An arginine on one strand of the target sits in unusual company, with a binder phenylalanine resting against it and two binder arginines close by. The target is the ATP-dependent Lon protease of Sinirhodobacter populi, possibly just one domain of it.

Target sequence: MLPDHLRDLVAAHMPIIALAEAGPSASDLADAPQLDHWMAMREFTGRIVLFGDVTGHPLLHDTGIVTSQLFGIDAKTGWARTLSRWYRLGRQLTLDNGAFPCPRGFLPVTDPDVVAAALAAHADEIRRPAAEARDQ

Starting minibinder, 70 residues: SEEEIRLALFLSASEPGQETEEDAEDNADYDFNDVAEPGASSDTNLMRYLERRYARIERRYERYRRYFAQ

The binder's first helix lies against helices of the target and reaches that arginine, Arg47. A binder loop pairs with the target strand around Gly64 to Val66, and the third helix covers a largely hydrophobic surface. All structures and binding outcomes here come from computation, and none has been measured.

Per the model, the first candidate, D31N+L46G+F68Y, probably leaves recognition of the target intact. Binder Asn31 keeps the aspartate's hydrogen bond to target Thr63, Gly46 all but loses target Phe51, and Tyr68 adds a hydrogen bond to target His5. Gains and losses may cancel, and the start remains the running best.

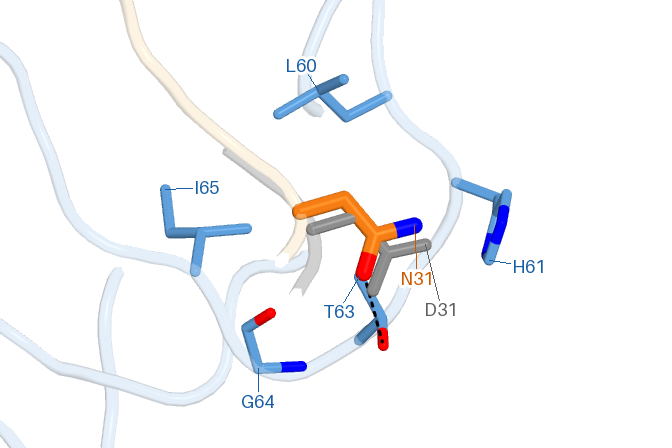
D31N beside target Thr63 and Gly64, with the old side chain gray, the new one orange and target residues blue. Each close-up shows one of several predicted models, with close polar atoms joined by dashes; the discussion ignores those that don't recur across predictions.

With L46Y, predicted affinity worsens sharply. Binder Leu46 rests on target Phe51, whereas the tyrosine variant cannot be placed reliably. Since glycine is tolerated here alongside other changes, I suspect that excess bulk matters more than lost contact. Leucine stays.

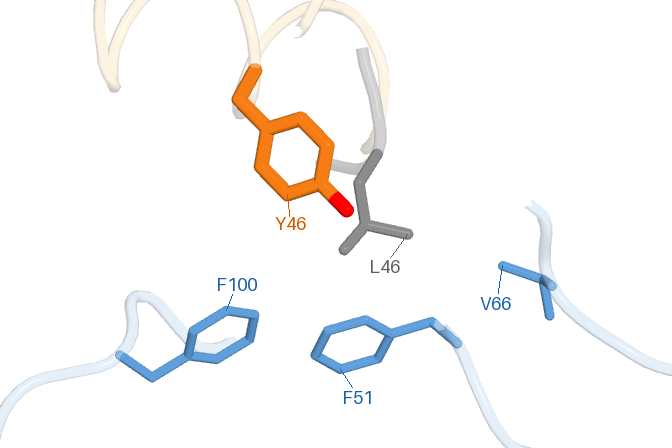
L46Y laid onto the earlier pose, near target Phe51, Val66 and Phe100.

Modelled binding strength for L9M+R53K+R60Y seems far lower than for the running best, and the set is dropped. Originally binder Leu9 touches target Thr45, Arg53 pairs with target Glu43 and leans on target Phe106, and Arg60 sits near target Arg47. Lysine may not reproduce arginine's flat, charged end, but without a dependable pose that is conjecture.

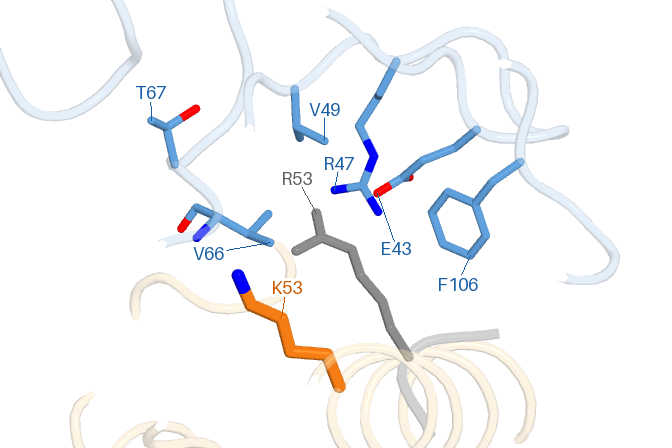
R53K superposed on the earlier pose, with target Glu43, Arg47 and Phe106.

According to the prediction, D29E+Y54I+I57P binds far worse than the running best, with no settled pose, and is not kept. Binder Asp29 normally hydrogen-bonds to the target's His57, Tyr87 and Ser68 backbone and forms a salt bridge with its Arg85. Glutamate could overshoot that network. Binder Tyr54 and Ile57 both cover target Phe44, and proline could also distort their helix.

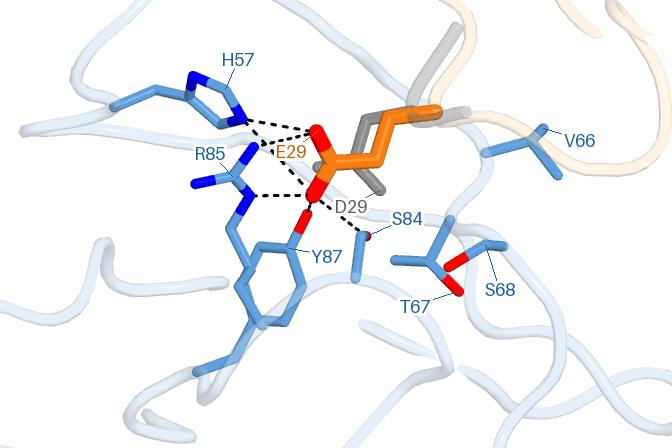
D29E among target His57, Ser68, Arg85 and Tyr87.

Computed against the running best, L11I comes out flat for binding. Either side chain nestles among target Leu9, Val10, His13 and Ile126, so this patch appears indifferent to where the chain branches. Leucine is retained.

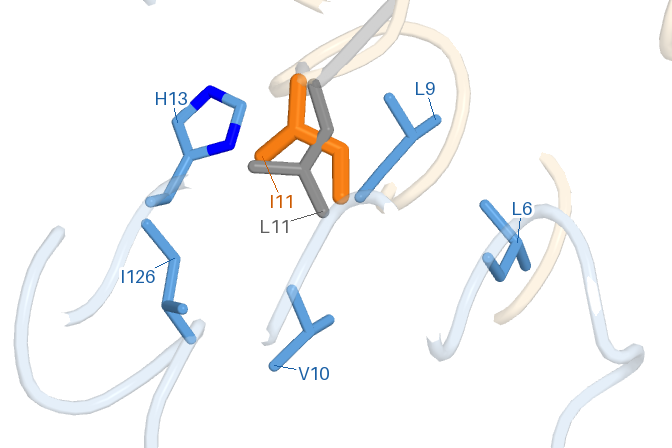
L11I against target Leu9, Val10, His13 and Ile126.

Per the model, Q18H+D31S+R53T probably impairs recognition severely, and it is set aside without a trustworthy pose. Binder Gln18 has no lasting contact to lose. The shorter serine and threonine may fall short of target Thr63 and Glu43 respectively, though their effects cannot be separated.

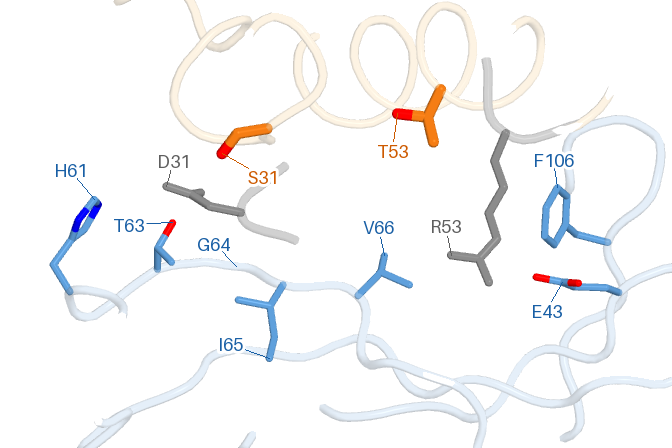
R53T and D31S laid onto the earlier pose, with target Glu43, Thr63 and Phe106.

With L9N+S14H+E51M, expected affinity falls steeply, and the running best stands. Beforehand, binder Leu9 meets target Thr45, Ser14 meets target His13, and Glu51 only grazes target Pro103. A polar asparagine might forfeit leucine's packing, but the variant's placement is too uncertain to tell.

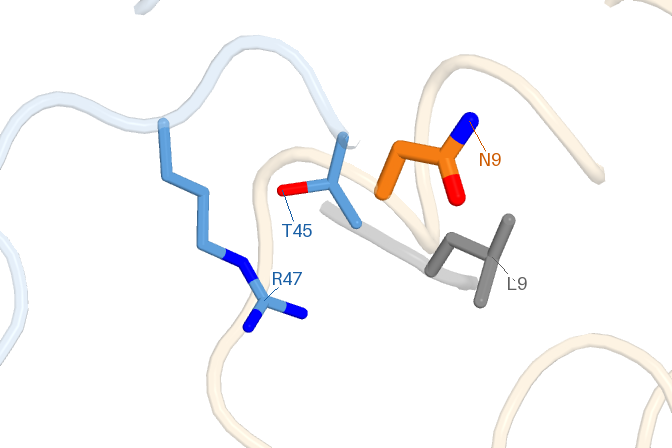
L9N beside target Thr45 and Arg47.

Predicted binding for F32H seems much weaker than for the running best, so phenylalanine stays. Binder Phe32 makes a main-chain hydrogen bond with target Gly64 and lies across that residue, Ile65 and Val66. The histidine variant finds no clear pose. It could make the same backbone bond, which suggests that the larger, nonpolar ring is what counts.

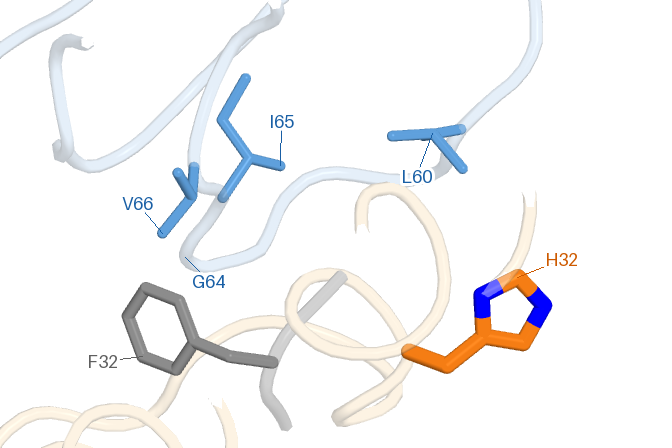
F32H overlaid on the earlier pose, along target Gly64, Ile65 and Val66.

According to the prediction, R60H binds about as well as the running best. Histidine removes a positive charge near target Arg47 but makes no stable contact itself, while binder Ser12 gains a hydrogen bond to that arginine. The repulsion apparently costs little, and the change is not adopted.

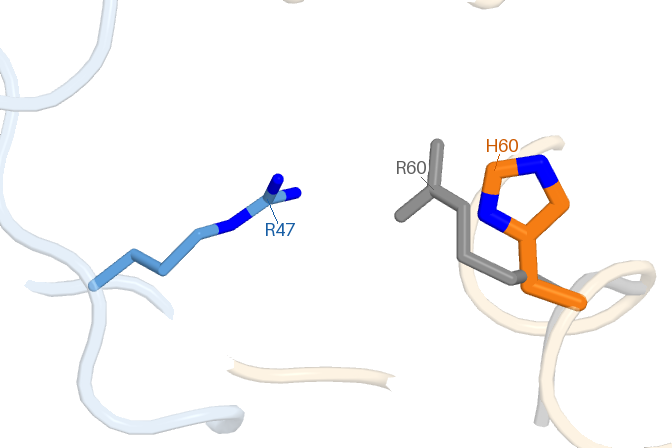
R60H near target Arg47.

Computed against the running best, Y54F is strongly negative for binding and is discarded. Binder Tyr54 sits against target Phe44, Arg104 and Gly105, and removing just its hydroxyl leaves no reliable pose. The contacts show no hydrogen bond for that group, so they do not explain the loss.

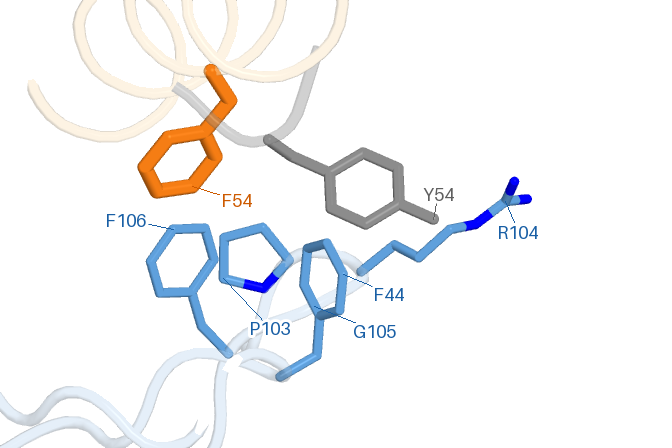
Y54F laid onto the earlier pose, with target Phe44, Arg104 and Gly105.

Per the model, E4I probably enhances recognition of the target. Binder Glu4 leans on target Leu6; isoleucine meets target Pro3 instead, and binder Leu7 picks up target Leu2. A nonpolar side chain plausibly suits these greasy neighbours better than a carboxylate does. This candidate becomes the running best.

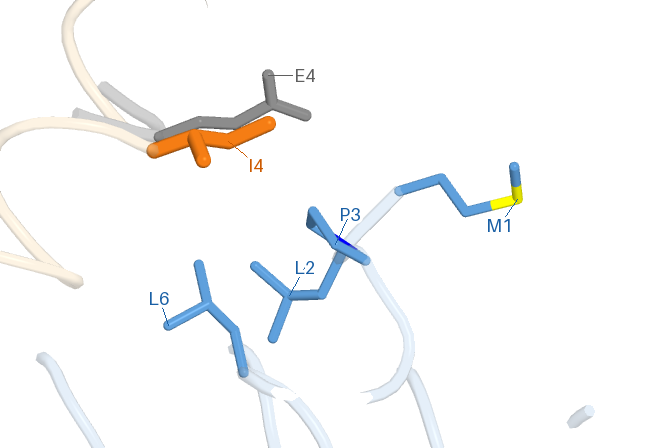
E4I beside target Leu2, Pro3 and Leu6.

With Y54F on this new background, predicted affinity again drops heavily. Tyrosine has the same three target partners as before, and the phenylalanine variant again cannot be positioned with confidence. The improvement in the first helix does not compensate, and tyrosine stays.

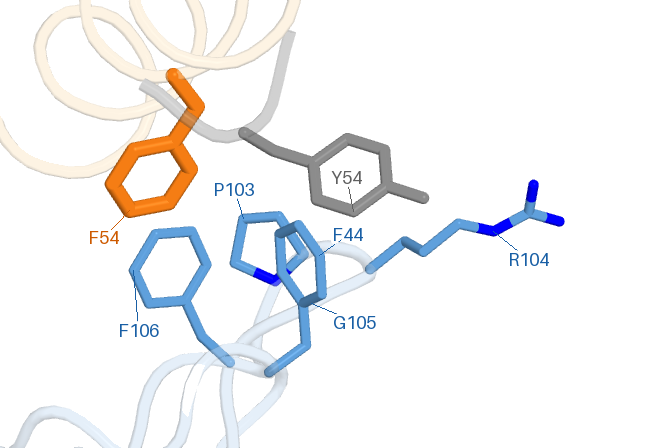
Y54F superposed on the earlier pose, near target Phe44 and Pro103 to Phe106.

Modelled binding strength for I4E+D26L+D29Y seems far below that of the running best, and nothing is carried forward. The set undoes binder Ile4, replaces Asp26, which has a backbone hydrogen bond with target Arg47, and puts a bulky ring into binder Asp29's polar network. No convincing pose emerges, and any of the three could contribute.

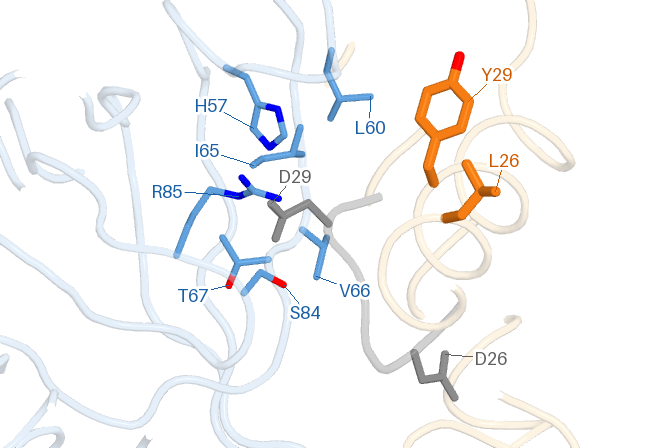
D29Y and D26L overlaid on the earlier pose, with target His57, Ile65 and Arg85.

According to the prediction, F10Y+F32D+F68S binds far worse than the running best and is rejected. Binder Phe10 normally fits among target Gly46, Arg47, His122 and Ile126, Phe32 covers target Gly64 and Ile65, and Phe68 touches target Pro3. Making all three more polar probably undermines their packing, although there is no firm pose to inspect.

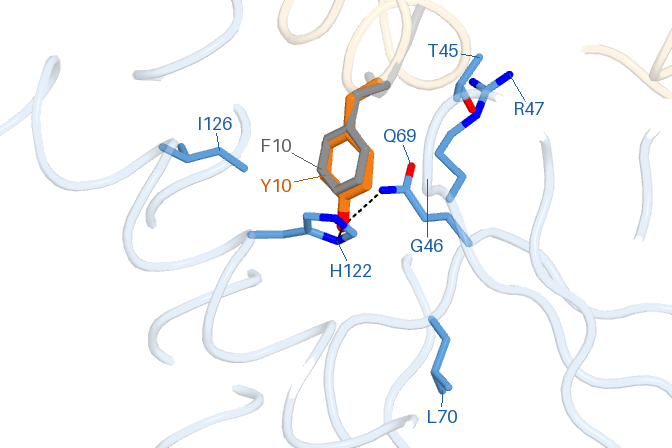
F10Y among target Gly46, Arg47, His122 and Ile126.

Computed against the running best, S14Y+D31Y+I57Y is heavily negative for binding and goes no further. Binder Tyr14 reaches target Leu9, where serine only brushed target His5, and Tyr57 adds target Thr45 to the existing Phe44 contact. Binder Tyr31 spreads over target Leu60, Thr63 and Ile65 but loses the hydrogen bond to Thr63. That loss may matter, as may binder Glu51 leaving target Pro103; more packing is evidently no guarantee.

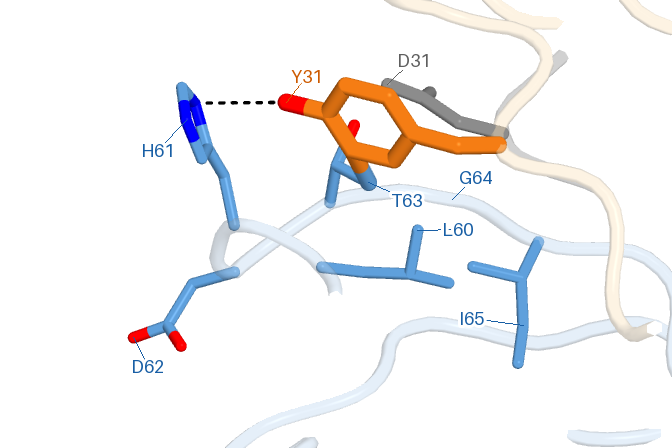
D31Y against target Leu60, Thr63 and Ile65.

With L7Y+L46V+M47F, expected affinity worsens, and the running best is unchanged. Binder Tyr7 keeps target Leu2 but trades Pro129 for Val10. Binder Val46 holds target Phe51 and adds Phe100, while binder Phe47 leaves Phe100 to lie along target Pro101 to Pro103. This reshuffling singles out no culprit.

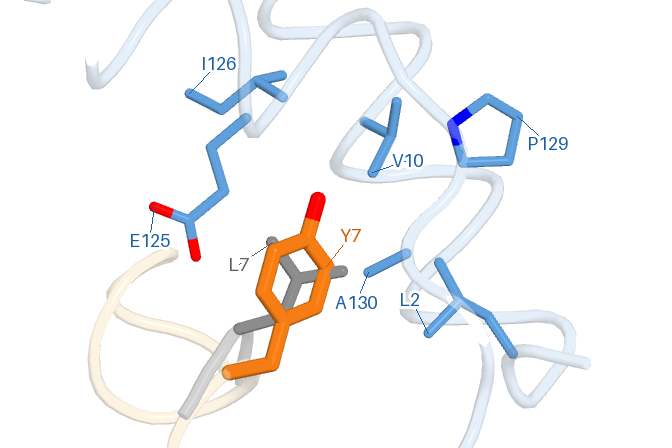
L7Y near target Leu2, Val10 and Pro129.

Predicted binding strength for L7F+S12G+Y61R seems far higher than for the running best. Binder Phe7 keeps leucine's contacts with target Leu2 and Pro129 and adds Val10. Binder Gly12 gives up serine's hydrogen bond to target Arg47, and binder Asn27 gains one. Position 61 of the binder still has no persistent contact, though nearby Ile57 and Glu58 gain target Glu43 and Phe44 respectively. A ring bridging both ends of the target chain is an attractive explanation, but no candidate isolates it. All three changes enter the running best.

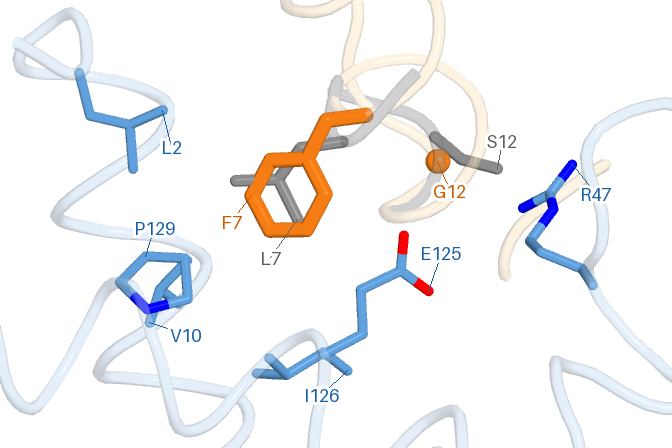
L7F and S12G with target Leu2, Val10, Arg47 and Pro129.

According to the prediction, D29N binds worse than the running best. Asparagine preserves the hydrogen bonds to the target's Tyr87 and Ser68 backbone but loses the bond to His57 and the salt bridge with Arg85. As the shape hardly differs, the charged carboxylate is probably what this site prefers. Aspartate is kept.

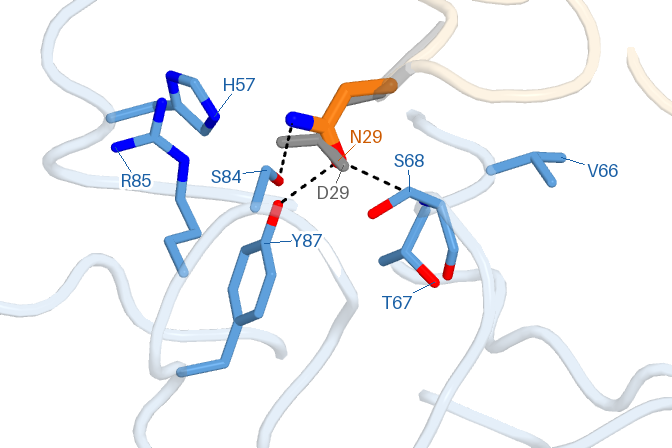
D29N among target His57, Ser68, Arg85 and Tyr87.

Computed against the running best, F10I+L50G+Y67E is strongly negative for binding and is left behind. Binder Ile10 retains only target Arg47, losing Gly46, His122 and Ile126. Glycine removes binder Leu50's packing against target Met41, Pro103 and Phe106, while neither residue at binder position 67 holds a contact. Stripping two hydrophobic patches is the likely cause, in unknown proportions.

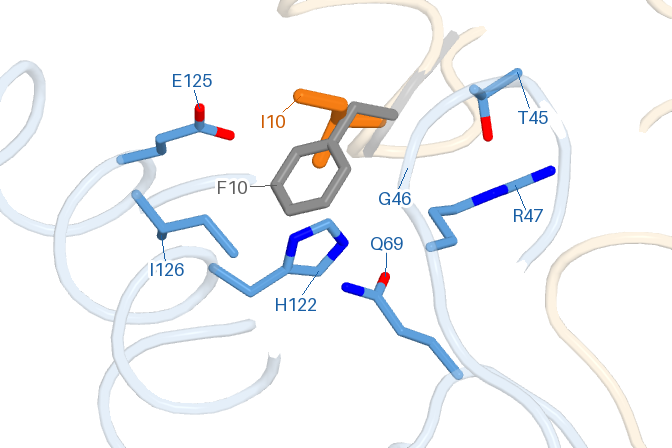
F10I near target Gly46, Arg47, His122 and Ile126.

The best design overall carries E4I+L7F+S12G+Y61R. It has a confidently modelled interface and is predicted to bind far better than the start.

Final sequence: SEEIIRFALFLGASEPGQETEEDAEDNADYDFNDVAEPGASSDTNLMRYLERRYARIERRRERYRRYFAQ

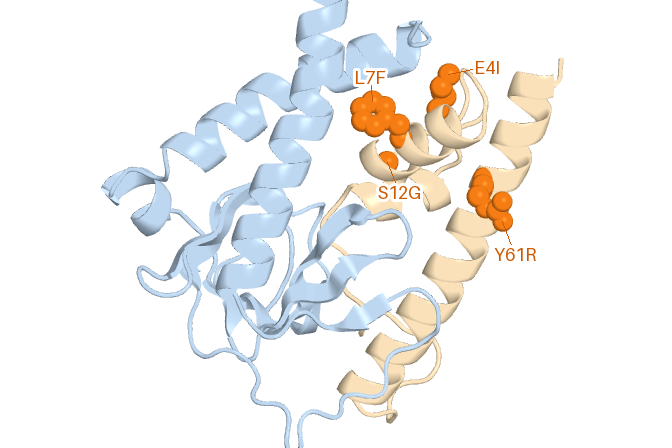
The final complex, with the target pale blue, the binder pale orange and side chains that differ from the start as orange spheres.

The predictions favor a binder that holds three areas at once. On its first helix they favor a nonpolar face: isoleucine at 4 against target Pro3, phenylalanine at 10 beside target Arg47 and Ile126, and leucine or isoleucine at 11. Binder Phe7 is favored together with Gly12 and Arg61. In the binder loop they favor aspartate at 29 facing target Arg85 and His57, aspartate or asparagine at 31 for target Thr63, and phenylalanine at 32 over the paired strand.

On the binder's third helix they favor tyrosine at 54 against target Phe44 and a modest side chain such as leucine at 46. Binder Leu50 and Arg53 also look worth keeping, although their evidence, like that for Phe10, comes only from combined changes. The predictions argue against neutralizing binder Asp29, making position 32 polar, putting tyrosine at 46 or removing the hydroxyl of Tyr54.